Side-chain swaps in a nanobody modelled against a DUF1269 protein

A glycine that follows a proline in a loop marks the site studied here, on a DUF1269 domain-containing protein from Micrococcales. The loop leads into a helix bearing adjacent aspartates, with strands alongside. All structures and binding changes below were computed by a model that assessed predicted interfaces, and none was measured.

Target sequence, possibly a single domain of the protein: MLGDVAFVVVELRSAYPGPPVLEPLLRQVEDGTLRVLDFLVVRRDAAEGHRITEVDGDDFSLAGLPLYAPGLISLDDVRHFLPWVPPGAVAAVILVEQRWDIRFIREVEDAGDRILATQAIPSAVANAALVATLGTSP

Starting nanobody (VHH): EVQLVESGGGLVQAGGSLRLFCAASGFTVKYQNIAWLRQAPGKRREWVALILRLGNTKYADSVKDRFTISRDNAKNTVSLQMNSLKPEDTAIYFCARITLVGKFLWGQGTQVTVSS

Computed backbone of the complex, before any changes:
Amino acid sequence: MLGDVAFVVVELRSAYPGPPVLEPLLRQVEDGTLRVLDFLVVRRDAAEGHRITEVDGDDFSLAGLPLYAPGLISLDDVRHFLPWVPPGAVAAVILVEQRWDIRFIREVEDAGDRILATQAIPSAVANAALVATLGTSP
Amino acid sequence: EVQLVESGGGLVQAGGSLRLFCAASGFTVKYQNIAWLRQAPGKRREWVALILRLGNTKYADSVKDRFTISRDNAKNTVSLQMNSLKPEDTAIYFCARITLVGKFLWGQGTQVTVSS
């Protein structure tokens, strides 16, 4: 069962993802708060601004970052983010799963207890309920 | 116009084989996530096979080792080879372009009937 899933789109300074993006991701993965489901690098054409293409995965290293669902990001998903990627830019498109529970679950089960259930509440529902409870208006 | 069109359905005897095709127009199937689903009479639509951006494939347990999904980028098609067909494989088969951020694009479907 997946936790909350999100896209993160990061403009790169070169055709290769480097320490500024990889080290924070690796840190979160090792802490058990995040899994990286898929990671790809794209280039938006400078002359044909509607064109965006994937940089071949063999042309760069993820420095051992494991991918839990390689290939899950489709080209259509990438094109959704086209307006945010400047013409001529290279960007990483990263699909992550937030795993608030992975470290907690591991420690509870290692101690001999068993998790019986978890349930995600959509953020829109939770935010609406919170605003009503606190009486705060934006 | 962006669309998917299925073909290759028909009547076949149990134990037989059939190959379905899903032709895309208005977009290229390369790097897309394309799925085959099916709907038998009176049942909910169920997934059958999936081919992802990198060419990796997934199958429902009920069709594993009997069905093969593949992509032909030159012809802009995705196909489903169905072997060892059973009467319970009788359904309308649909192809779909699957996305995380948008709505699925569906074909109109092709009927497969497997007689005992």

Numbering is sequential along each chain and follows no antibody scheme. Target residues are labelled as such, and all others belong to the binder. At the start, Y31 and N33 of CDR1 met target L72, S74 and L75. CDR2 lay along target P70 and G71, with R53 reaching target D38 and E54. In CDR3, R97 paired with target D76, while L100 and V101 rested against target F7 and D77. Each design was made from the running best, initially this sequence.

Design 1. When N56S, R97A and T99P were introduced, the prediction was looser binding. N56 had hydrogen-bonded to the backbone of target P70, R97 had formed a salt bridge with target D76, and T99 had rested against that aspartate. The variant could not be placed reliably. Losing the charge pair or constraining CDR3 with proline may have contributed, but the swaps were not separated.

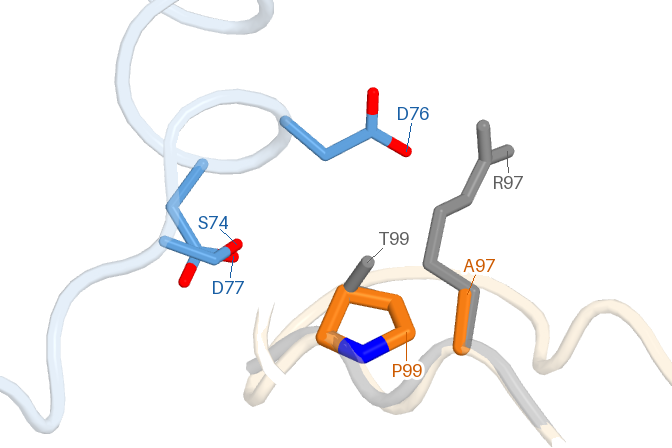
T99P and R97A near target S74, D76 and D77, with the variant laid onto the earlier pose (old side chains gray, new ones orange, target residues blue). These views use one predicted model apiece and draw its polar contacts as dashes; the text counts only contacts that most of the models share.

Design 2. Against the running best, the Y31W and R97G variant lost on predicted affinity. Y31 had lain against target L75 and shared a backbone hydrogen bond with it. Tryptophan added bulk there, while glycine removed the charge facing target D76. With no dependable pose, either could have been responsible.

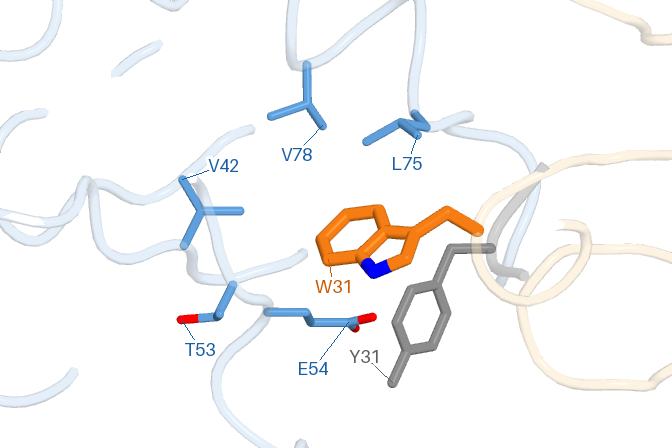
Y31W beside target E54, L75 and V78.

Design 3. Q32L yielded a binder predicted to grip the target more firmly than the running best. Glutamine had only grazed target S74, L75, D76 and R79, whereas leucine settled against target L75 and D76. A nonpolar side chain probably covered the target's leucine better than a polar amide could. Contact with target L72 also passed from L100 to L52. This became the running best.

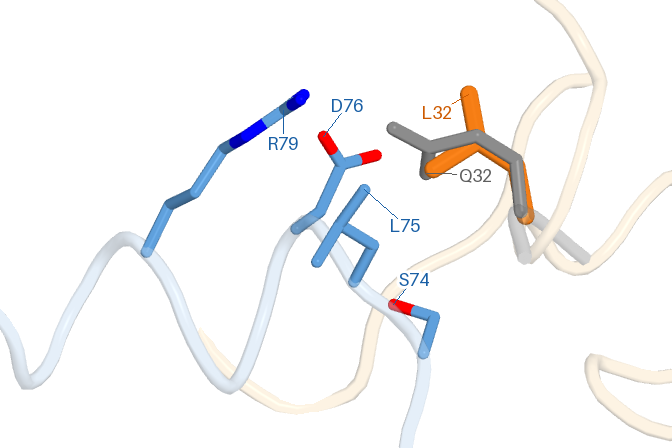
Q32L among target S74, L75, D76 and R79.

Design 4. After K30D and L54F, the binder was expected to bind far more loosely. K30 had only brushed target L75, while L54 had covered target P70 and G71. No trustworthy pose emerged. The charge reversal brought another carboxylate toward an acidic site, and the ring may have fitted the loop poorly, but both explanations remained conjecture.

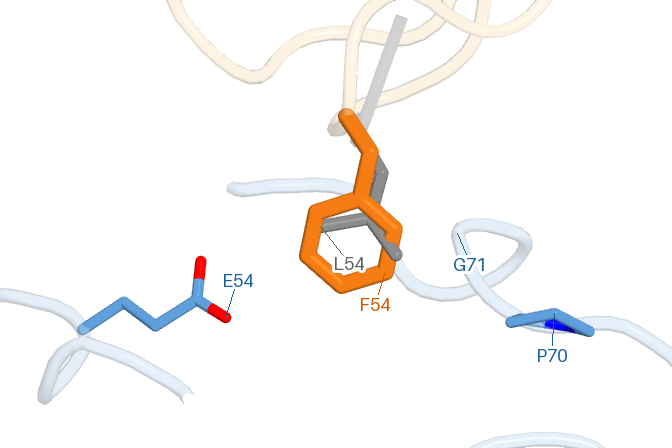
L54F near target E54, P70 and G71.

Design 5. The combination of N33Q and L54Y was strongly unfavorable for predicted binding. N33 had hydrogen-bonded to the backbone of target L72 and touched target S74, and glutamine lengthened its reach. Tyrosine again put a ring where L54 had met target P70 and G71. The placement was uncertain, and neither swap could be singled out.

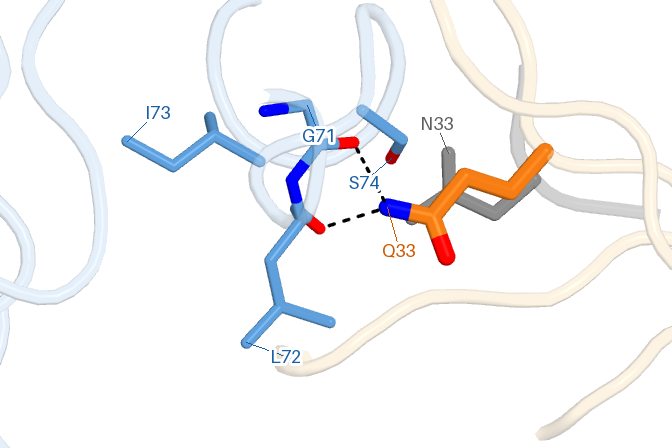
N33Q beside target G71, L72, I73 and S74.

Design 6. With Y31T, N33A and R53F introduced, the model gave much looser binding. R53 had formed salt bridges with target D38 and E54, lain against target L40 and G71, and hydrogen-bonded to the loop backbone. Phenylalanine could supply neither the charge nor the side-chain hydrogen bonding. The other swaps shortened residues facing target S74 and L75, and no convincing pose remained.

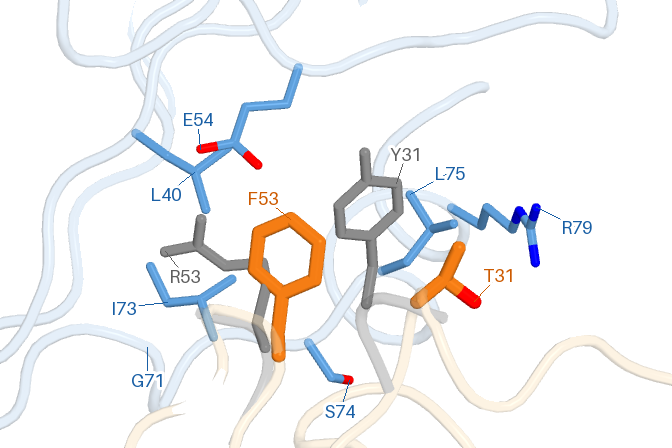
R53F and Y31T near target L40, E54, G71 and L75, with the variant laid onto the earlier pose.

Design 7. Set against the running best, the N33L and T99S variant won on computed affinity. L33 gave up the hydrogen bond to target L72 and instead packed against that residue and target S74. S99 made only glancing contact where threonine had pressed on target D76. L100 regained target L72 from L52 and eased off target D77. Nonpolar cover of the loop plausibly outweighed the lost bond, although the swaps were not tested apart. Both were carried forward.

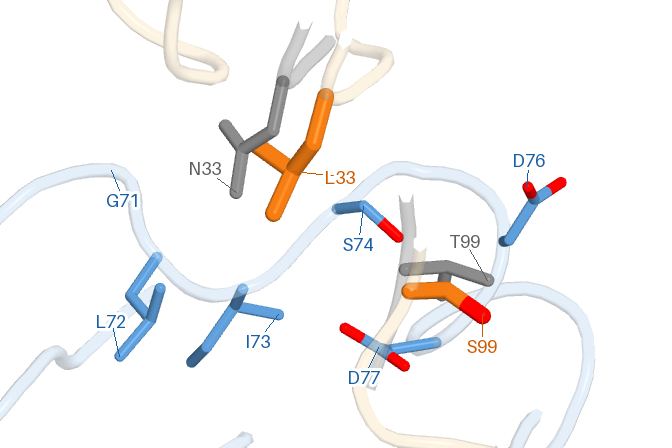
N33L and T99S beside target L72, S74, D76 and D77.

Design 8. L100G produced a binder modelled to hold the target about as firmly as the running best. Glycine lost the leucine's contacts with target F7, L72 and L95 but kept the backbone hydrogen bond to target D77. That bond may have mattered more than the side chain, though the contacts did not explain why the loss cost so little. L100 was retained.

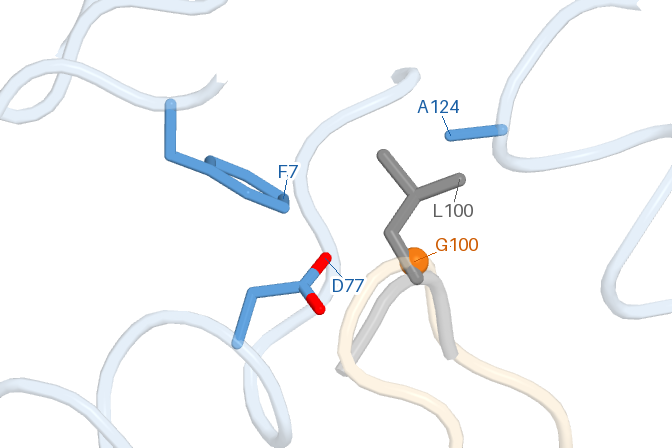
L100G near target F7, D77 and A124, with the old binder laid onto the new pose.

Design 9. After L52I, the binder likely bound more loosely, according to the model. Isoleucine still touched target G71, but the pose shifted and N56 lost its hydrogen bond to the backbone of target P70. Branching closer to the main chain may have changed how CDR2 sat on the loop.

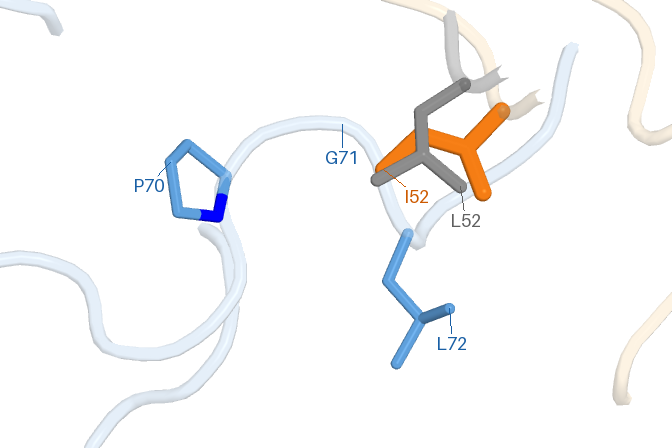
L52I beside target P70, G71 and L72.

Design 10. Together, L32F, L33S and S99D were highly unfavorable for computed binding. F32 left target L75 for target S74 and D76, and S33 traded its packing for a hydrogen bond to the backbone of target G71. D99 sat close to target D76 and D77, where repulsion was likely. The binder shifted, losing the backbone bond from Y31 to target L75 and the salt bridge from R53 to target D38. New contacts with target Y68, A69 and L72 evidently did not compensate.

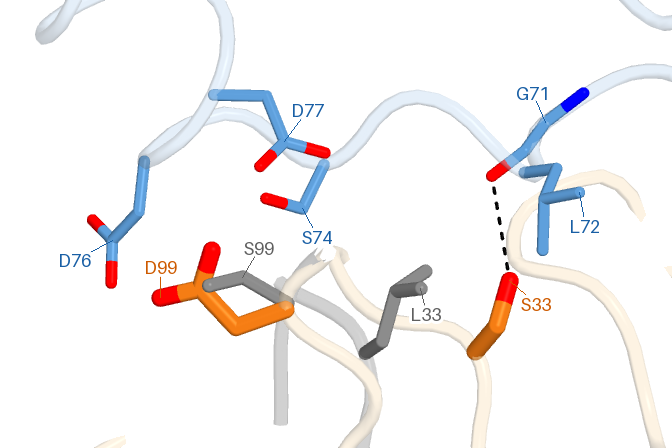
L33S and S99D near target G71, S74, D76 and D77.

Design 11. On introducing R53I, R97I and L100P, much weaker binding was predicted. The isoleucines removed the charges paired with target D38, E54 and D76. Proline, which lacks an amide hydrogen, may also have disturbed the backbone bond to target D77. The complex could not be modelled with confidence, so these explanations stayed tentative.

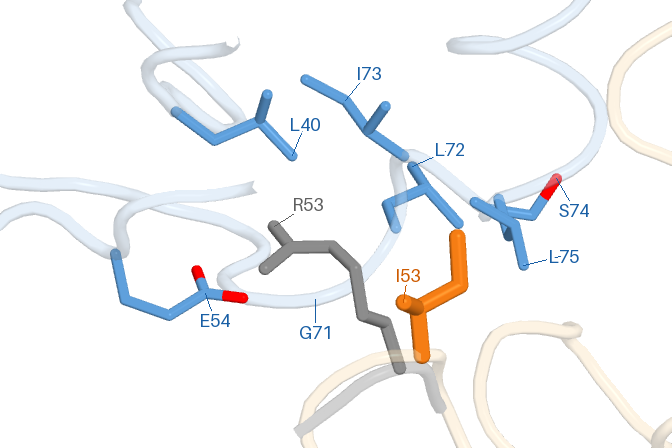
R53I near target L40, E54, G71 and I73, with the variant laid onto the earlier pose.

Design 12. Against the running best, the L33Y variant fell behind on modelled affinity. Tyrosine kept contact with target L72 but lost target S74. L100 moved off target L72 and onto target D77, to which S99 gained a hydrogen bond. The ring probably fitted this stretch of loop less well than leucine and unsettled neighbouring CDR3.

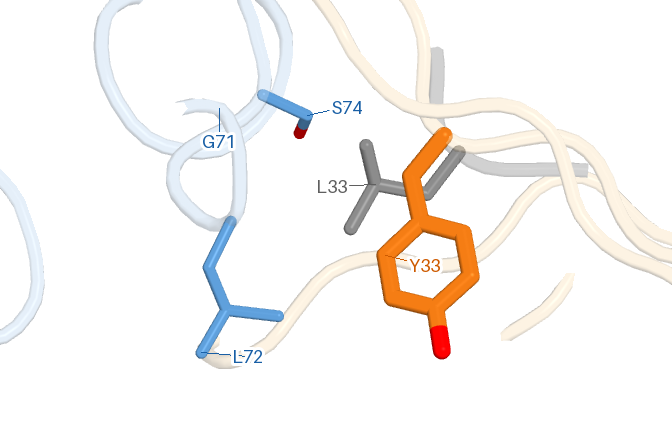
L33Y beside target G71, L72 and S74.

Design 13. L52I with R53G gave a binder expected to grip far less firmly than the running best, and its position on the target was unresolved. L52I had already been unfavorable alone. The larger drop here suggested an added cost from glycine, which removed the salt bridges to target D38 and E54 and may have made CDR2 more flexible.

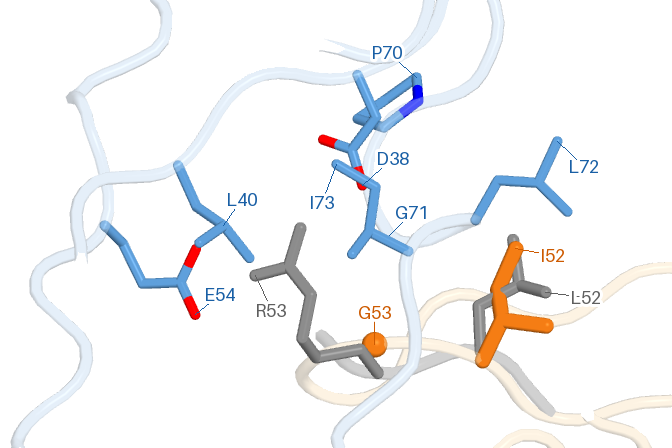
R53G and L52I near target D38, E54, P70 and G71, with the variant laid onto the earlier pose.

Design 14. After R53S and I98L, looser binding was the computed result. Serine preserved hydrogen bonds to the backbone of target G71 and I73, but did not reach target D38, L40 or E54. Position 98 remained marginal to the interface, and S99 moved against target D76. The missing salt bridges were the likelier cause, while the surviving loop bonds may explain why a pose persisted.

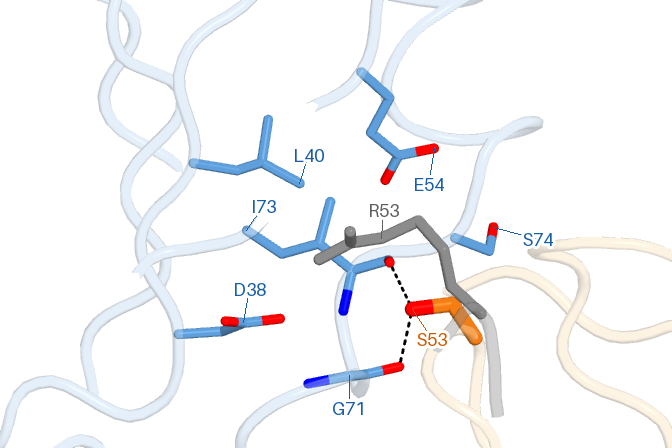
R53S among target D38, L40, E54, G71 and I73.

Design 15. The set L100V, V101I and F104N was favorable for predicted binding. V100 kept the leucine's contacts with target F7, L72 and L95. I101 reached target F7 in addition to target D77 and H80, and both positions kept their backbone bonds to target D77. Position 104 had no lasting target contact before or after. Fuller packing around the target's phenylalanine was a plausible cause, but no swap was isolated. This design became the running best.

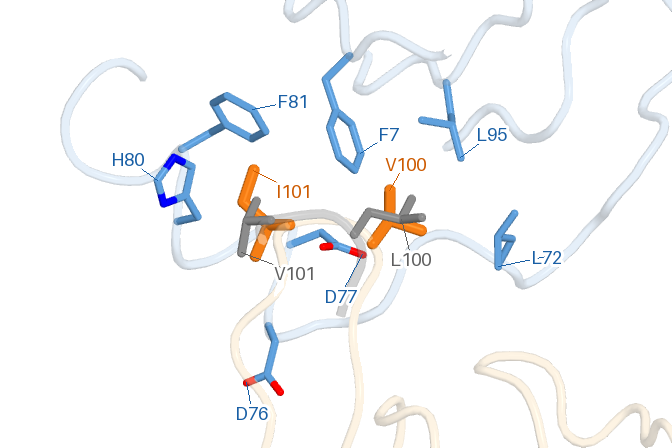
V101I and L100V among target F7, L72, D77, H80 and L95.

Design 16. When L33D, S99R and I101M were introduced, the model showed far looser binding. D33 abandoned target L72 and S74 and lay near the like charge of target D77. R99 rested on target D76 without forming a salt bridge. M101 reached target F81 but no longer packed against target D77, and the pose shifted. Replacing a nonpolar contact with a repulsive one at position 33 was the most evident liability.

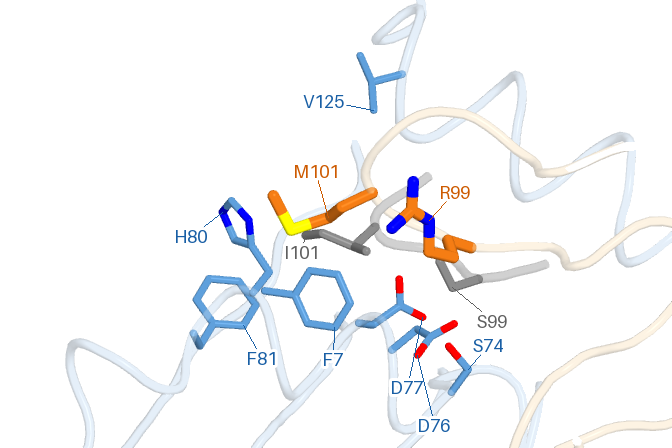
I101M and S99R near target F7, D76, D77, H80 and F81.

Design 17. Against the running best, the L32I, N56D and S99T variant lost heavily on predicted affinity. I32 touched target D76 instead of target L75, while T99 stayed peripheral. D56 lost the hydrogen bond to the backbone of target P70, probably because a carboxylate cannot donate to a carbonyl. L54 also came away from target P70 and G71, and I101 eased off target D77, so the loosening spread across all the CDRs.

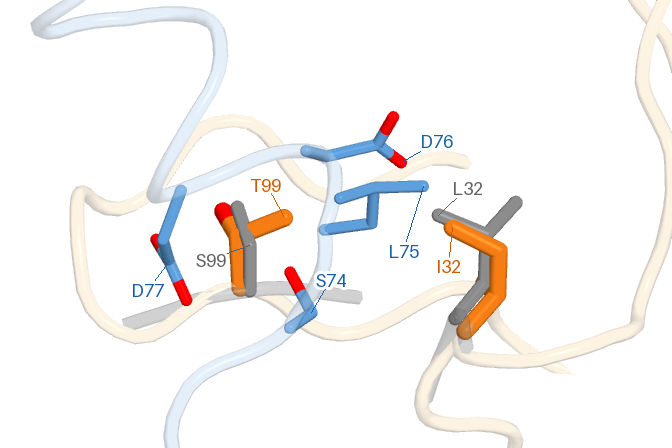
L32I and S99T beside target S74, L75, D76 and D77.

Design 18. Y31M yielded a binder computed to grip about as firmly as the running best. Methionine lay against target E54 instead of target L75, but the backbone hydrogen bond with target L75 survived. The main chain thus seemed more important here than the aromatic ring. Y31 was retained.

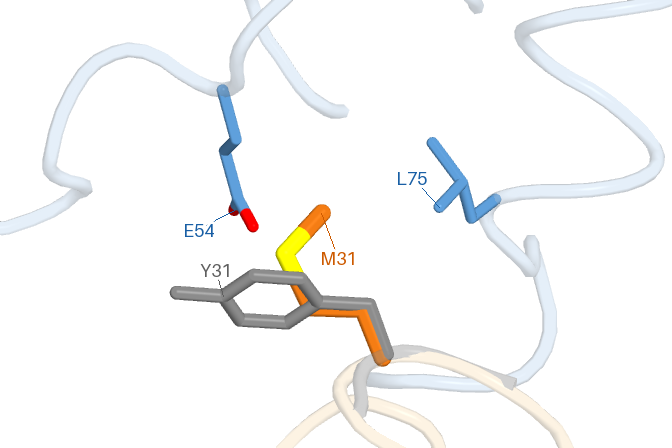
Y31M between target E54 and L75.

Design 15 was the best overall, carrying Q32L, N33L, T99S, L100V, V101I and F104N. It was predicted to bind far better than the starting nanobody, with moderate confidence in the modelled interface.

Final sequence: EVQLVESGGGLVQAGGSLRLFCAASGFTVKYLLIAWLRQAPGKRREWVALILRLGNTKYADSVKDRFTISRDNAKNTVSLQMNSLKPEDTAIYFCARISVIGKNLWGQGTQVTVSS

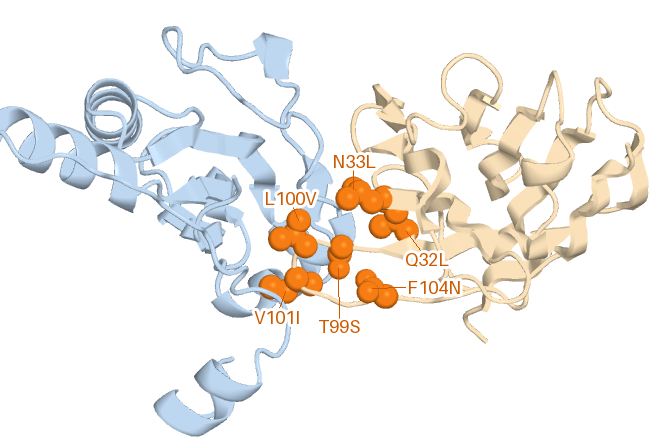
The final complex, with the target pale blue, the binder pale orange and the side chains that differ from the start as orange spheres.

The predictions favored a binder that combined nonpolar cover of the target's loop and helix with positive charge at its carboxylates. Leucine suited position 32 against target L75, and was the preferred residue at 33 against target L72 and S74. R53 bridged target D38 and E54, and R97 paired with target D76. Every design lacking either arginine fared worse, though each carried other swaps too. L52, L54 and the hydrogen-bond donor N56 held CDR2 along target P70 and G71. Valine at 100 and isoleucine at 101 covered target F7, with a small neutral serine at 99. Positions 31 and 100 tolerated methionine and glycine, respectively, with their backbone bonds to target L75 and D77 intact.

The predictions disfavored isoleucine at 52 and tyrosine at 33. With less certainty, since these swaps came in combinations, they also argued against aromatic rings at 54, proline at 99 or 100, and aspartate at 56, 33 or 99, the latter pair lying close to the target's acidic helix.